Editing a minibinder against a bacterial SDR family oxidoreductase

This site on a bacterial short-chain dehydrogenase/reductase (SDR) family oxidoreductase poses a double chemical problem. Its exposed strand needs hydrogen-bond partners, while the neighbouring helices offer largely nonpolar surfaces to cover. The starting 92-residue minibinder lays its first strand alongside the target's strand and its third helix across the adjoining surface. Every structure and binding effect described here is a computational prediction, not a measurement.

Target sequence: MVFDNALRSNVYATFFCCRRFAQIRTSAGGGGKMINVTSVHEDIPNVGGADYDCSKGALRMLTRTLALELAPQRTNVNSLAPGMVLTPFNQAAIDDPKLLEEQVQSIPWKRAAQPSEIARLAAFLASSDADYVTGATYVMDGGLQRSLGQGA

Starting binder: HKKSSKKDLKSVLQEIFLSVADDDNDDDEKLVAKGKKKLRKKFPDKSILYVIAILYLHILVKIRKVGRKNLNIFIVLSDPGGTIPIELKSKR

The two are predicted to dock like this:
Amino acid sequence: MVFDNALRSNVYATFFCCRRFAQIRTSAGGGGKMINVTSVHEDIPNVGGADYDCSKGALRMLTRTLALELAPQRTNVNSLAPGMVLTPFNQAAIDDPKLLEEQVQSIPWKRAAQPSEIARLAAFLASSDADYVTGATYVMDGGLQRSLGQGA
Amino acid sequence: HKKSSKKDLKSVLQEIFLSVADDDNDDDEKLVAKGKKKLRKKFPDKSILYVIAILYLHILVKIRKVGRKNLNIFIVLSDPGGTIPIELKSKR
Repeated sequence: MVFDNALRSNVYATFFCCRRFAQIRTSAGGGGKMINVTSVHEDIPNVGGADYDCSKGALRMLTRTLALELAPQRTNVNSLAPGMVLTPFNQAAIDDPKLLEEQVQSIPWKRAAQPSEIARLAAFLASSDADYVTGATYVMDGGLQRSLGQGA
Repeated sequence: HKKSSKKDLKSVLQEIFLSVADDDNDDDEKLVAKGKKKLRKKFPDKSILYVIAILYLHILVKIRKVGRKNLNIFIVLSDPGGTIPIELKSKR
């Protein structure tokens, strides 16, 4: 039930959108860059999170597979996975420095990212400076994924 | 009655991208503020769609210079609420 909905909303929808873009690029003679951005605000699994974990694994493999399939036409396919990002979702922490300090203790860099920092890597992946970059996942999390007791 | 949907978000974000695409000299923060005003008209400030839109807005503003030189860029945001694709084409 919940597991099937996560696959439908995250994996199948992403696949169909990527396939449509790939078809458009093939018809246009190739090129183009695909960037899959995963929000990590609620991606950290808790009890009952197997559906999100499986979805993330599937999306990672989707990026890799599409990168290989679209390489002959020079269409880049990459993923960007942010950690904690200061958006209105985190308004309580934005408004309360003590709460923010507590929440970032699990992050090795001891801070959350600004949305503009995420945007800079997205812009790099979109640029010609990234022409040789395909099939990769870039985790932007201040080290969070490598720390004890936390995943992203 | 159709609830405010991901199509509405996609449409608003595409409109914002077109509005900032020619703006080489405005500071990113100013363009983000302009985009936030448009987003607030369509989405409550605390709705999950508005939160998702803020990250997209920063990405669109930053990418505006990259996409204008004939790159075809496809950005897909995947989150617990589903997938929102945005296609950016260079103006020329």

Each round edits the running best, initially the starting binder, and only improvements are carried forward. Edited positions always belong to the binder.

1. Q: Should changing valine 66 to tryptophan and valine 76 to tryptophan be considered a predicted downgrade? A: Yes, a large one. Val66, in the third helix, rests on target Ala126 and Ser127, while Val76, in the first strand, pairs its backbone with target Ile35 and Val37. The variant has no reliably modelled placement, perhaps because one or both bulky rings cannot fit.

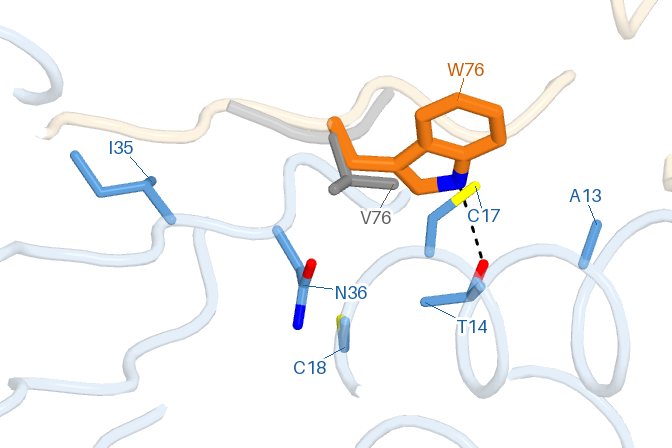
Valine 76 to tryptophan near target Thr14, Cys17 and Ile35, with the old side chain gray, the new one orange and target residues blue. In every panel, a dashed line is a polar contact in that particular model; a bond that most other predictions lack is treated as absent in the text.

2. Q: Do isoleucine 59 to valine and glutamate 87 to lysine reduce predicted binding? A: Yes, sharply. Helical Ile59 covers target Ala119 and Ala122, and Glu87, in the second strand, touches target Phe21. Afterwards the model cannot settle on an arrangement. Either the shorter nonpolar side chain or the reversed charge could be responsible.

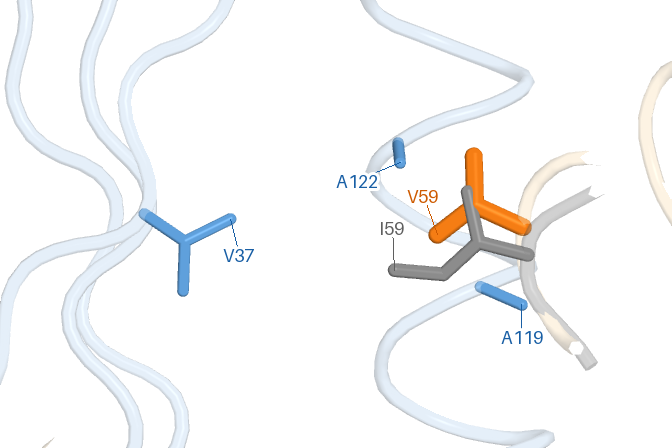
Isoleucine 59 to valine near target Val37, Ala119 and Ala122.

3. Q: With leucine 71 to alanine and phenylalanine 74 to leucine, is the variant a stronger predicted binder? A: No, about equivalent, so the start stays. Loop residue 71 gives up a faint contact with target Ala126. In the first strand, Leu74 loses target Cys17 but keeps Cys18, Phe21, Met34 and the backbone pairing, suggesting that a ring is unnecessary here.

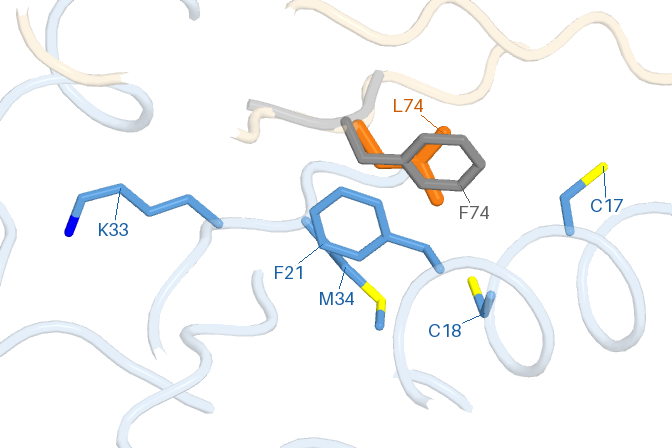
Phenylalanine 74 to leucine near target Cys18, Phe21 and Met34.

4. Q: Are phenylalanine 74 to methionine and aspartate 79 to threonine a predicted improvement or a regression? A: An improvement, and both are carried forward. Met74 keeps the backbone pairing and target Phe21 and Met34, but leaves Cys17 and Cys18. Further along the strand, Asp79 only grazes target Asn10, whereas Thr79 makes a backbone hydrogen bond to it. Methionine's flexibility or the new bond may help, but their effects cannot be separated.

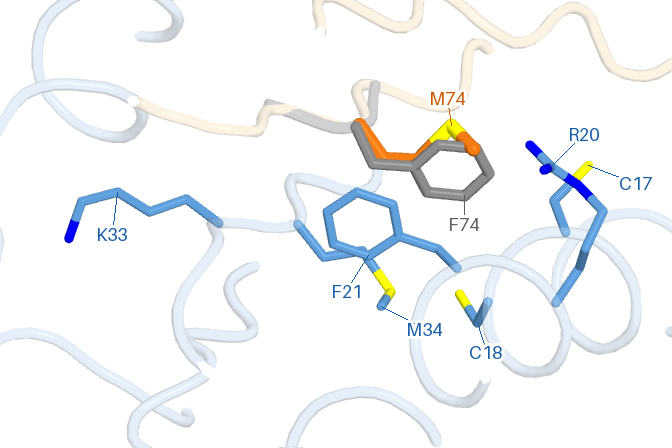
Phenylalanine 74 to methionine near target Cys17, Phe21 and Met34.

5. Q: Do isoleucine 59 to glycine and leucine 77 to tyrosine raise, lower or preserve predicted binding? A: They lower it greatly. Ile59 lies against target Ala119, and first-strand Leu77 against target Val37, but the variant yields no dependable complex. Glycine removes packing and can loosen a helix, while tyrosine may crowd the strand.

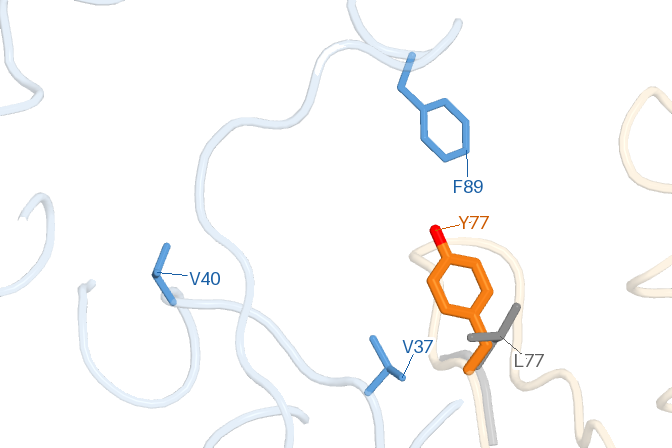
Leucine 77 to tyrosine near target Val37, Val40 and Phe89.

6. Q: Plainly, does histidine 58 to leucine help or harm predicted binding? A: It harms it badly. Both side chains reach target Pro115 from the third helix, though binder Leu55 loses target Val40 and binder Lys62 loses target Ala123. Histidine's flat, polar ring may seat the helix better, but the contacts do not explain so large a drop.

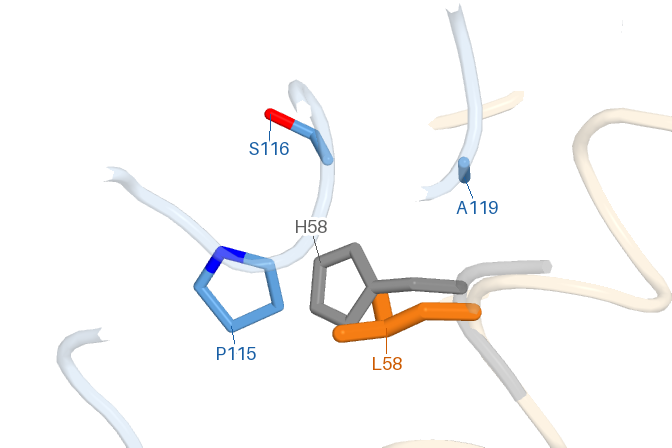
Histidine 58 to leucine near target Pro115, Ser116 and Ala119.

7. Q: Do leucine 55 to tyrosine and asparagine 72 to glutamate count as a predicted downgrade? A: Yes, a downgrade. In the third helix, Tyr55 keeps target Val40 but trades Pro115 and Ile118 for Thr87. In the loop, Glu72 loses target Phe21 and gains a salt bridge to target Arg25. That ion pair may not repay the lost nonpolar packing.

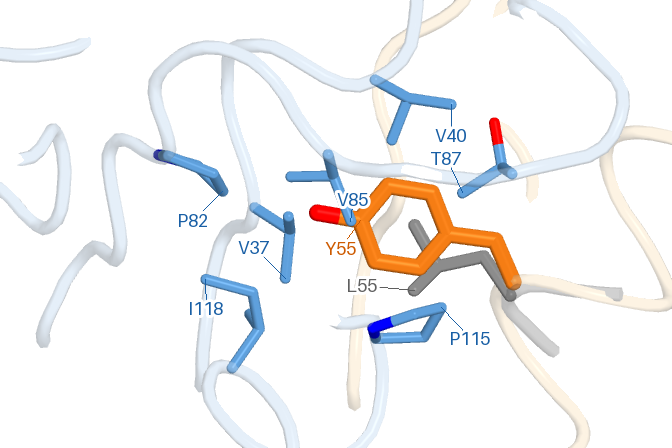
Leucine 55 to tyrosine near target Val40, Thr87, Pro115 and Ile118.

8. Q: Do leucine 71 to alanine and serine 78 to asparagine reduce predicted binding? A: No, they increase it, and both join the running best. Ala71 sheds only marginal contacts. First-strand Asn78 keeps serine's backbone pairing with target Val37 and adds hydrogen bonds to that residue's backbone and to target Thr14. The longer amide is a plausible source of the gain, though it is not tested alone.

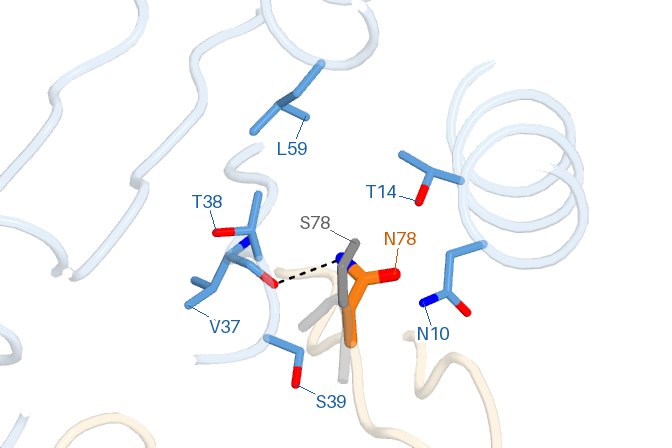
Serine 78 to asparagine near target Thr14, Val37, Thr38 and Ser39.

9. Q: Do valine 51 to glutamate and leucine 77 to asparagine make a stronger predicted binder? A: No, a far weaker one. Helical Val51 only brushes the target, whereas Glu51 hydrogen-bonds to target Thr87 and touches Phe89. However, Asn77 nearly loses target Val37, and binder Ile75 loses target Ile35 and Val37. Polar groups may be costly beside these greasy residues.

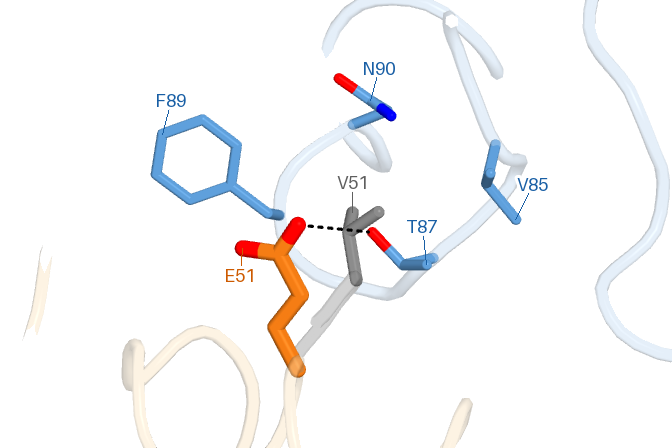
Valine 51 to glutamate near target Thr87, Phe89 and Asn90.

10. Q: Is lysine 62 to glutamate a predicted improvement or a regression? A: A regression. Either side chain touches target Ala119 from the third helix, but binder Ile75 again loses target Ile35 and Val37. Charge alone would favor glutamate near target Arg120, so lysine's longer hydrocarbon stem may matter more.

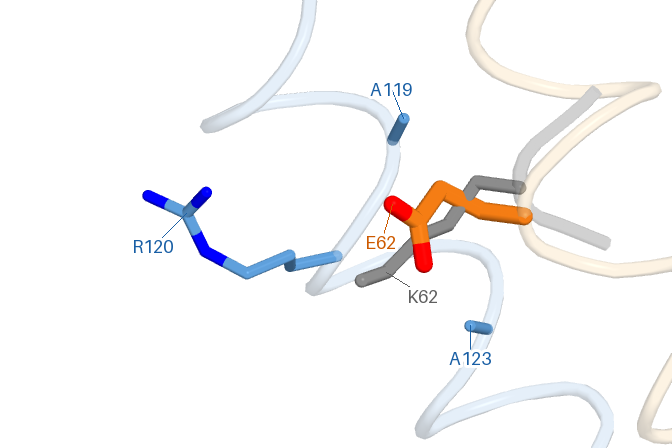
Lysine 62 to glutamate near target Ala119, Arg120 and Ala123.

11. Q: Do lysine 6 to arginine and isoleucine 73 to valine raise, lower or preserve predicted binding? A: They roughly preserve it, and neither is kept. Arg6, in the first helix, loses lysine's salt bridge to target Glu42, while first-strand Val73 still meets target Ala126. Neither the ion pair nor isoleucine's extra carbon appears essential.

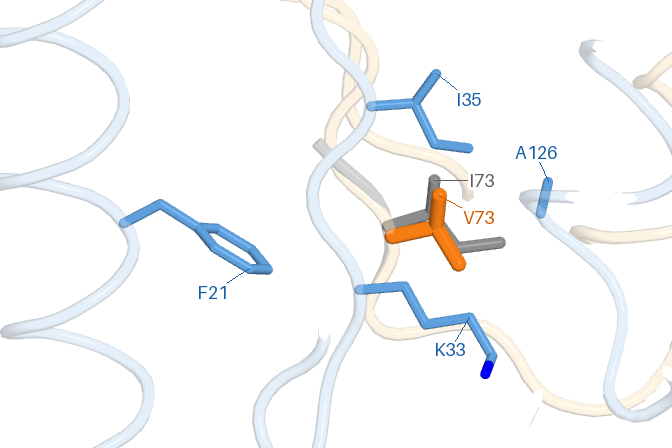
Isoleucine 73 to valine near target Ile35 and Ala126.

12. Q: Does glutamate 87 to aspartate help or harm predicted binding? A: It helps, and is carried forward. Glu87 skims target Phe21 and Ile24, while the shorter Asp87 makes no lasting contact. Withdrawing a charge from nonpolar residues may be useful. The contacts give no firm explanation, particularly as binder Lys89 now approaches the like-charged target Arg25.

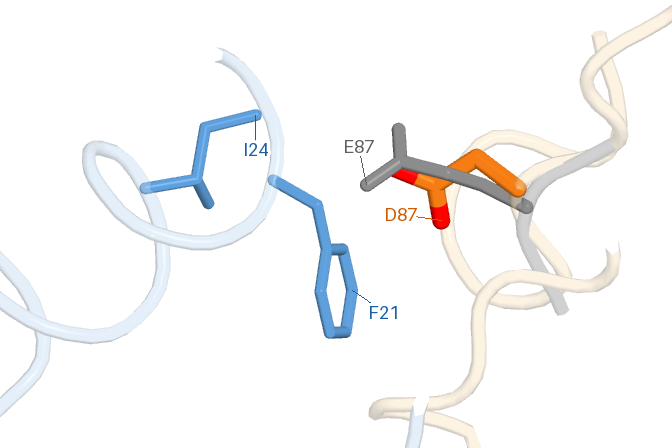
Glutamate 87 to aspartate near target Phe21 and Ile24.

13. Q: Should asparagine 72 to histidine be considered a predicted downgrade? A: Yes, a downgrade. His72 retains the hydrogen bond to target Arg25 and backbone pairing with target Lys33, and adds contact with Phe21. Elsewhere, binder Leu55 loses target Val85 and binder Ile63 trades target Ala126 for Ala123, so the ring may shift the helix.

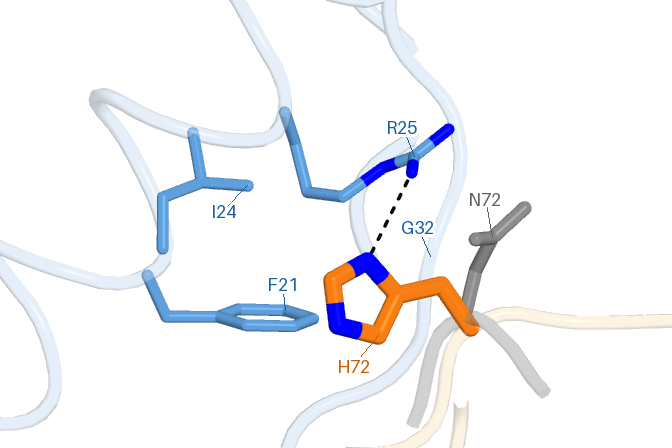
Asparagine 72 to histidine near target Phe21, Ile24 and Arg25.

14. Q: Do asparagine 72 to serine and proline 85 to leucine reduce predicted binding? A: Yes, greatly. Ser72 keeps the bonds to target Arg25 and Lys33, and second-strand Leu85 touches target Cys17 as proline does. These contacts leave the drop unexplained, although losing proline's rigidity could alter the binder's shape.

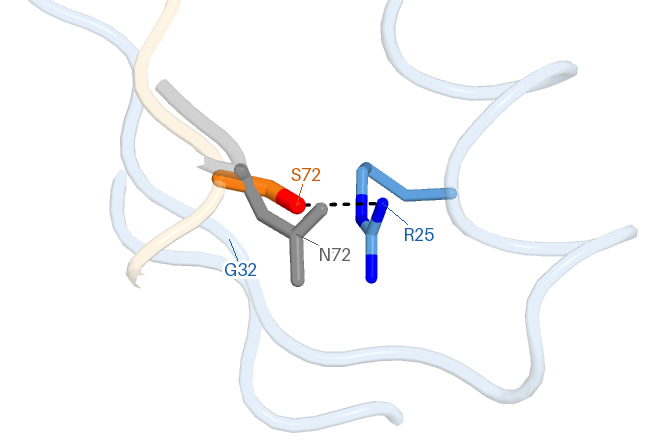
Asparagine 72 to serine near target Arg25 and Gly32.

15. Q: With phenylalanine 43 to leucine and isoleucine 86 to alanine, is the variant a stronger predicted binder? A: No, much weaker. Neither loop position 43 nor second-strand position 86 steadily touches the target, before or after. Yet binder Ile59 and Ile75 both lose target Val37, suggesting that the smaller side chains undermine the fold supporting the interface.

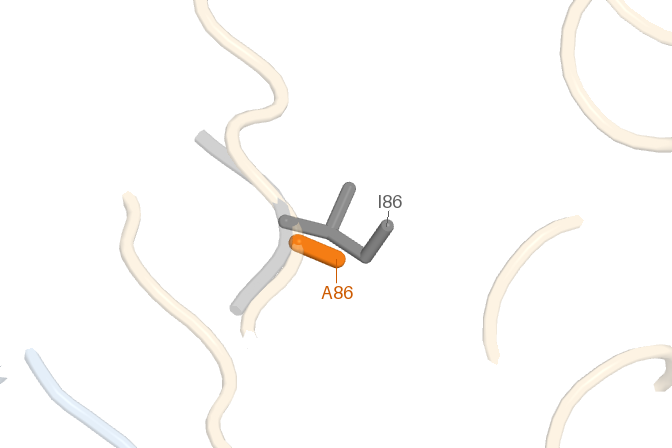
Isoleucine 86 to alanine, with no target residue close enough to draw.

16. Q: Are lysine 62 to glutamate and methionine 74 to leucine a predicted improvement or a regression? A: A large regression. Glu62 keeps target Ala119 and Arg120, while Leu74 keeps target Phe21 and exchanges Cys17 for Cys18 and Met34. Binder Leu55, His58 and Ile59 each lose a contact. Glu62 is already unfavorable alone in round 10, so leucine's share is uncertain.

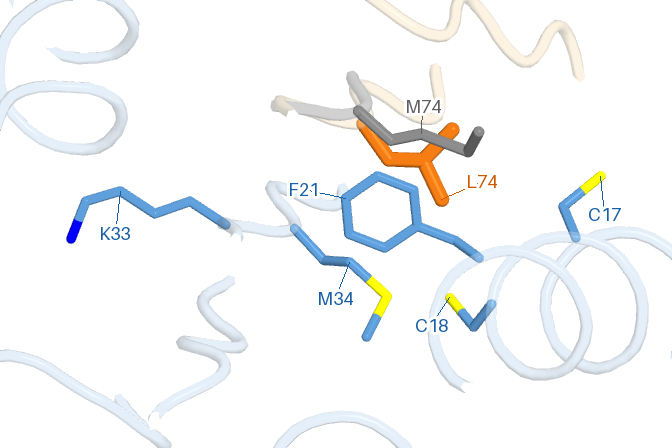
Methionine 74 to leucine near target Cys17, Cys18, Phe21 and Met34.

17. Q: Do isoleucine 54 to methionine and methionine 74 to leucine raise, lower or preserve predicted binding? A: They lower it. In the third helix, Ile54 rests on target Thr87, but Met54 merely grazes Pro88. Leu74 swaps target Cys17 for Met34, and binder Ile59 loses target Val37. Looser helix packing is a possible cause, though neither edit is isolated.

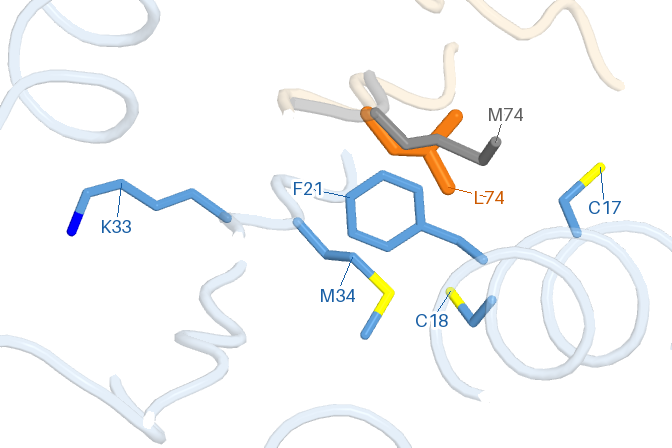
Methionine 74 to leucine near target Cys17, Phe21 and Met34.

18. Q: Do isoleucine 54 to methionine and leucine 77 to tyrosine help or harm predicted binding? A: They harm it severely. Met54 moves from target Thr87 to Pro88. Tyr77 still touches target Val37, but binder Ile59 loses that residue and binder Leu55 loses target Val85. The tyrosine ring may wedge the binder's helix away from the target.

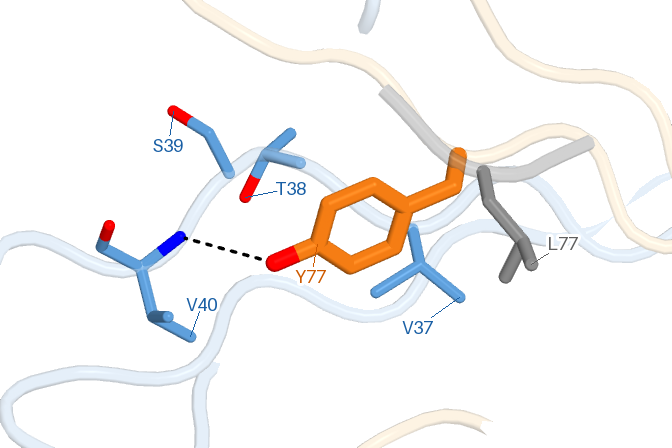
Leucine 77 to tyrosine near target Val37, Thr38 and Val40.

The best design overall comes from round 12 and carries Ala71, Met74, Asn78, Thr79 and Asp87. Its interface is confidently modelled, and its predicted binding is far better than the start's.

Final binder: HKKSSKKDLKSVLQEIFLSVADDDNDDDEKLVAKGKKKLRKKFPDKSILYVIAILYLHILVKIRKVGRKNANIMIVLNTPGGTIPIDLKSKR

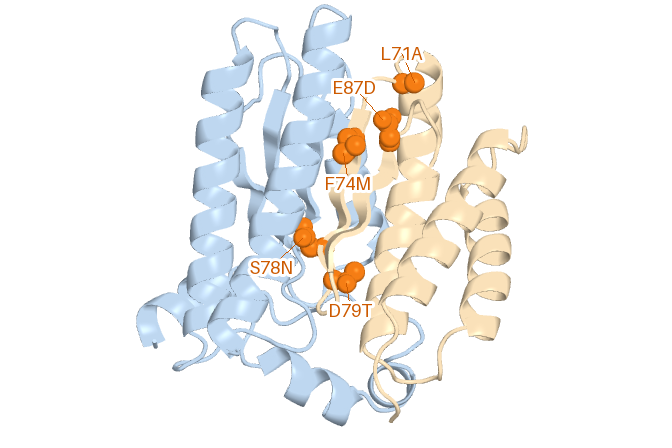
The whole final complex, with the target pale blue, the binder pale orange and side chains that differ from the start as orange spheres.

What does this target want? The predictions favor a binder strand whose backbone pairs with target Lys33, Ile35 and Val37 through positions 72, 74, 76 and 78. They favor asparagine at 72 beside target Arg25, a nonpolar side chain such as methionine at 74 against target Phe21, and aliphatic Ile75 and Leu77 against target Val37. Asn78, reaching target Thr14, and Thr79 each arrive in a favorable pair of edits. On the second strand, short aspartate is preferred to glutamate at 87.

Along the binder's third helix, the predictions favor aliphatic side chains at 54, 55, 59, 63 and 66, covering target Val85, Thr87 and the stretch from Pro115 to Ala126. Single edits support keeping His58 and Lys62 rather than leucine and glutamate, respectively.

With less certainty, because the edits come in pairs, the predictions disfavor large rings at binder positions 55, 66, 76 and 77, smaller residues at 59, a polar residue at 77, and replacing Pro85. They also caution against trimming Phe43 and Ile86 together, even though neither steadily touches the target.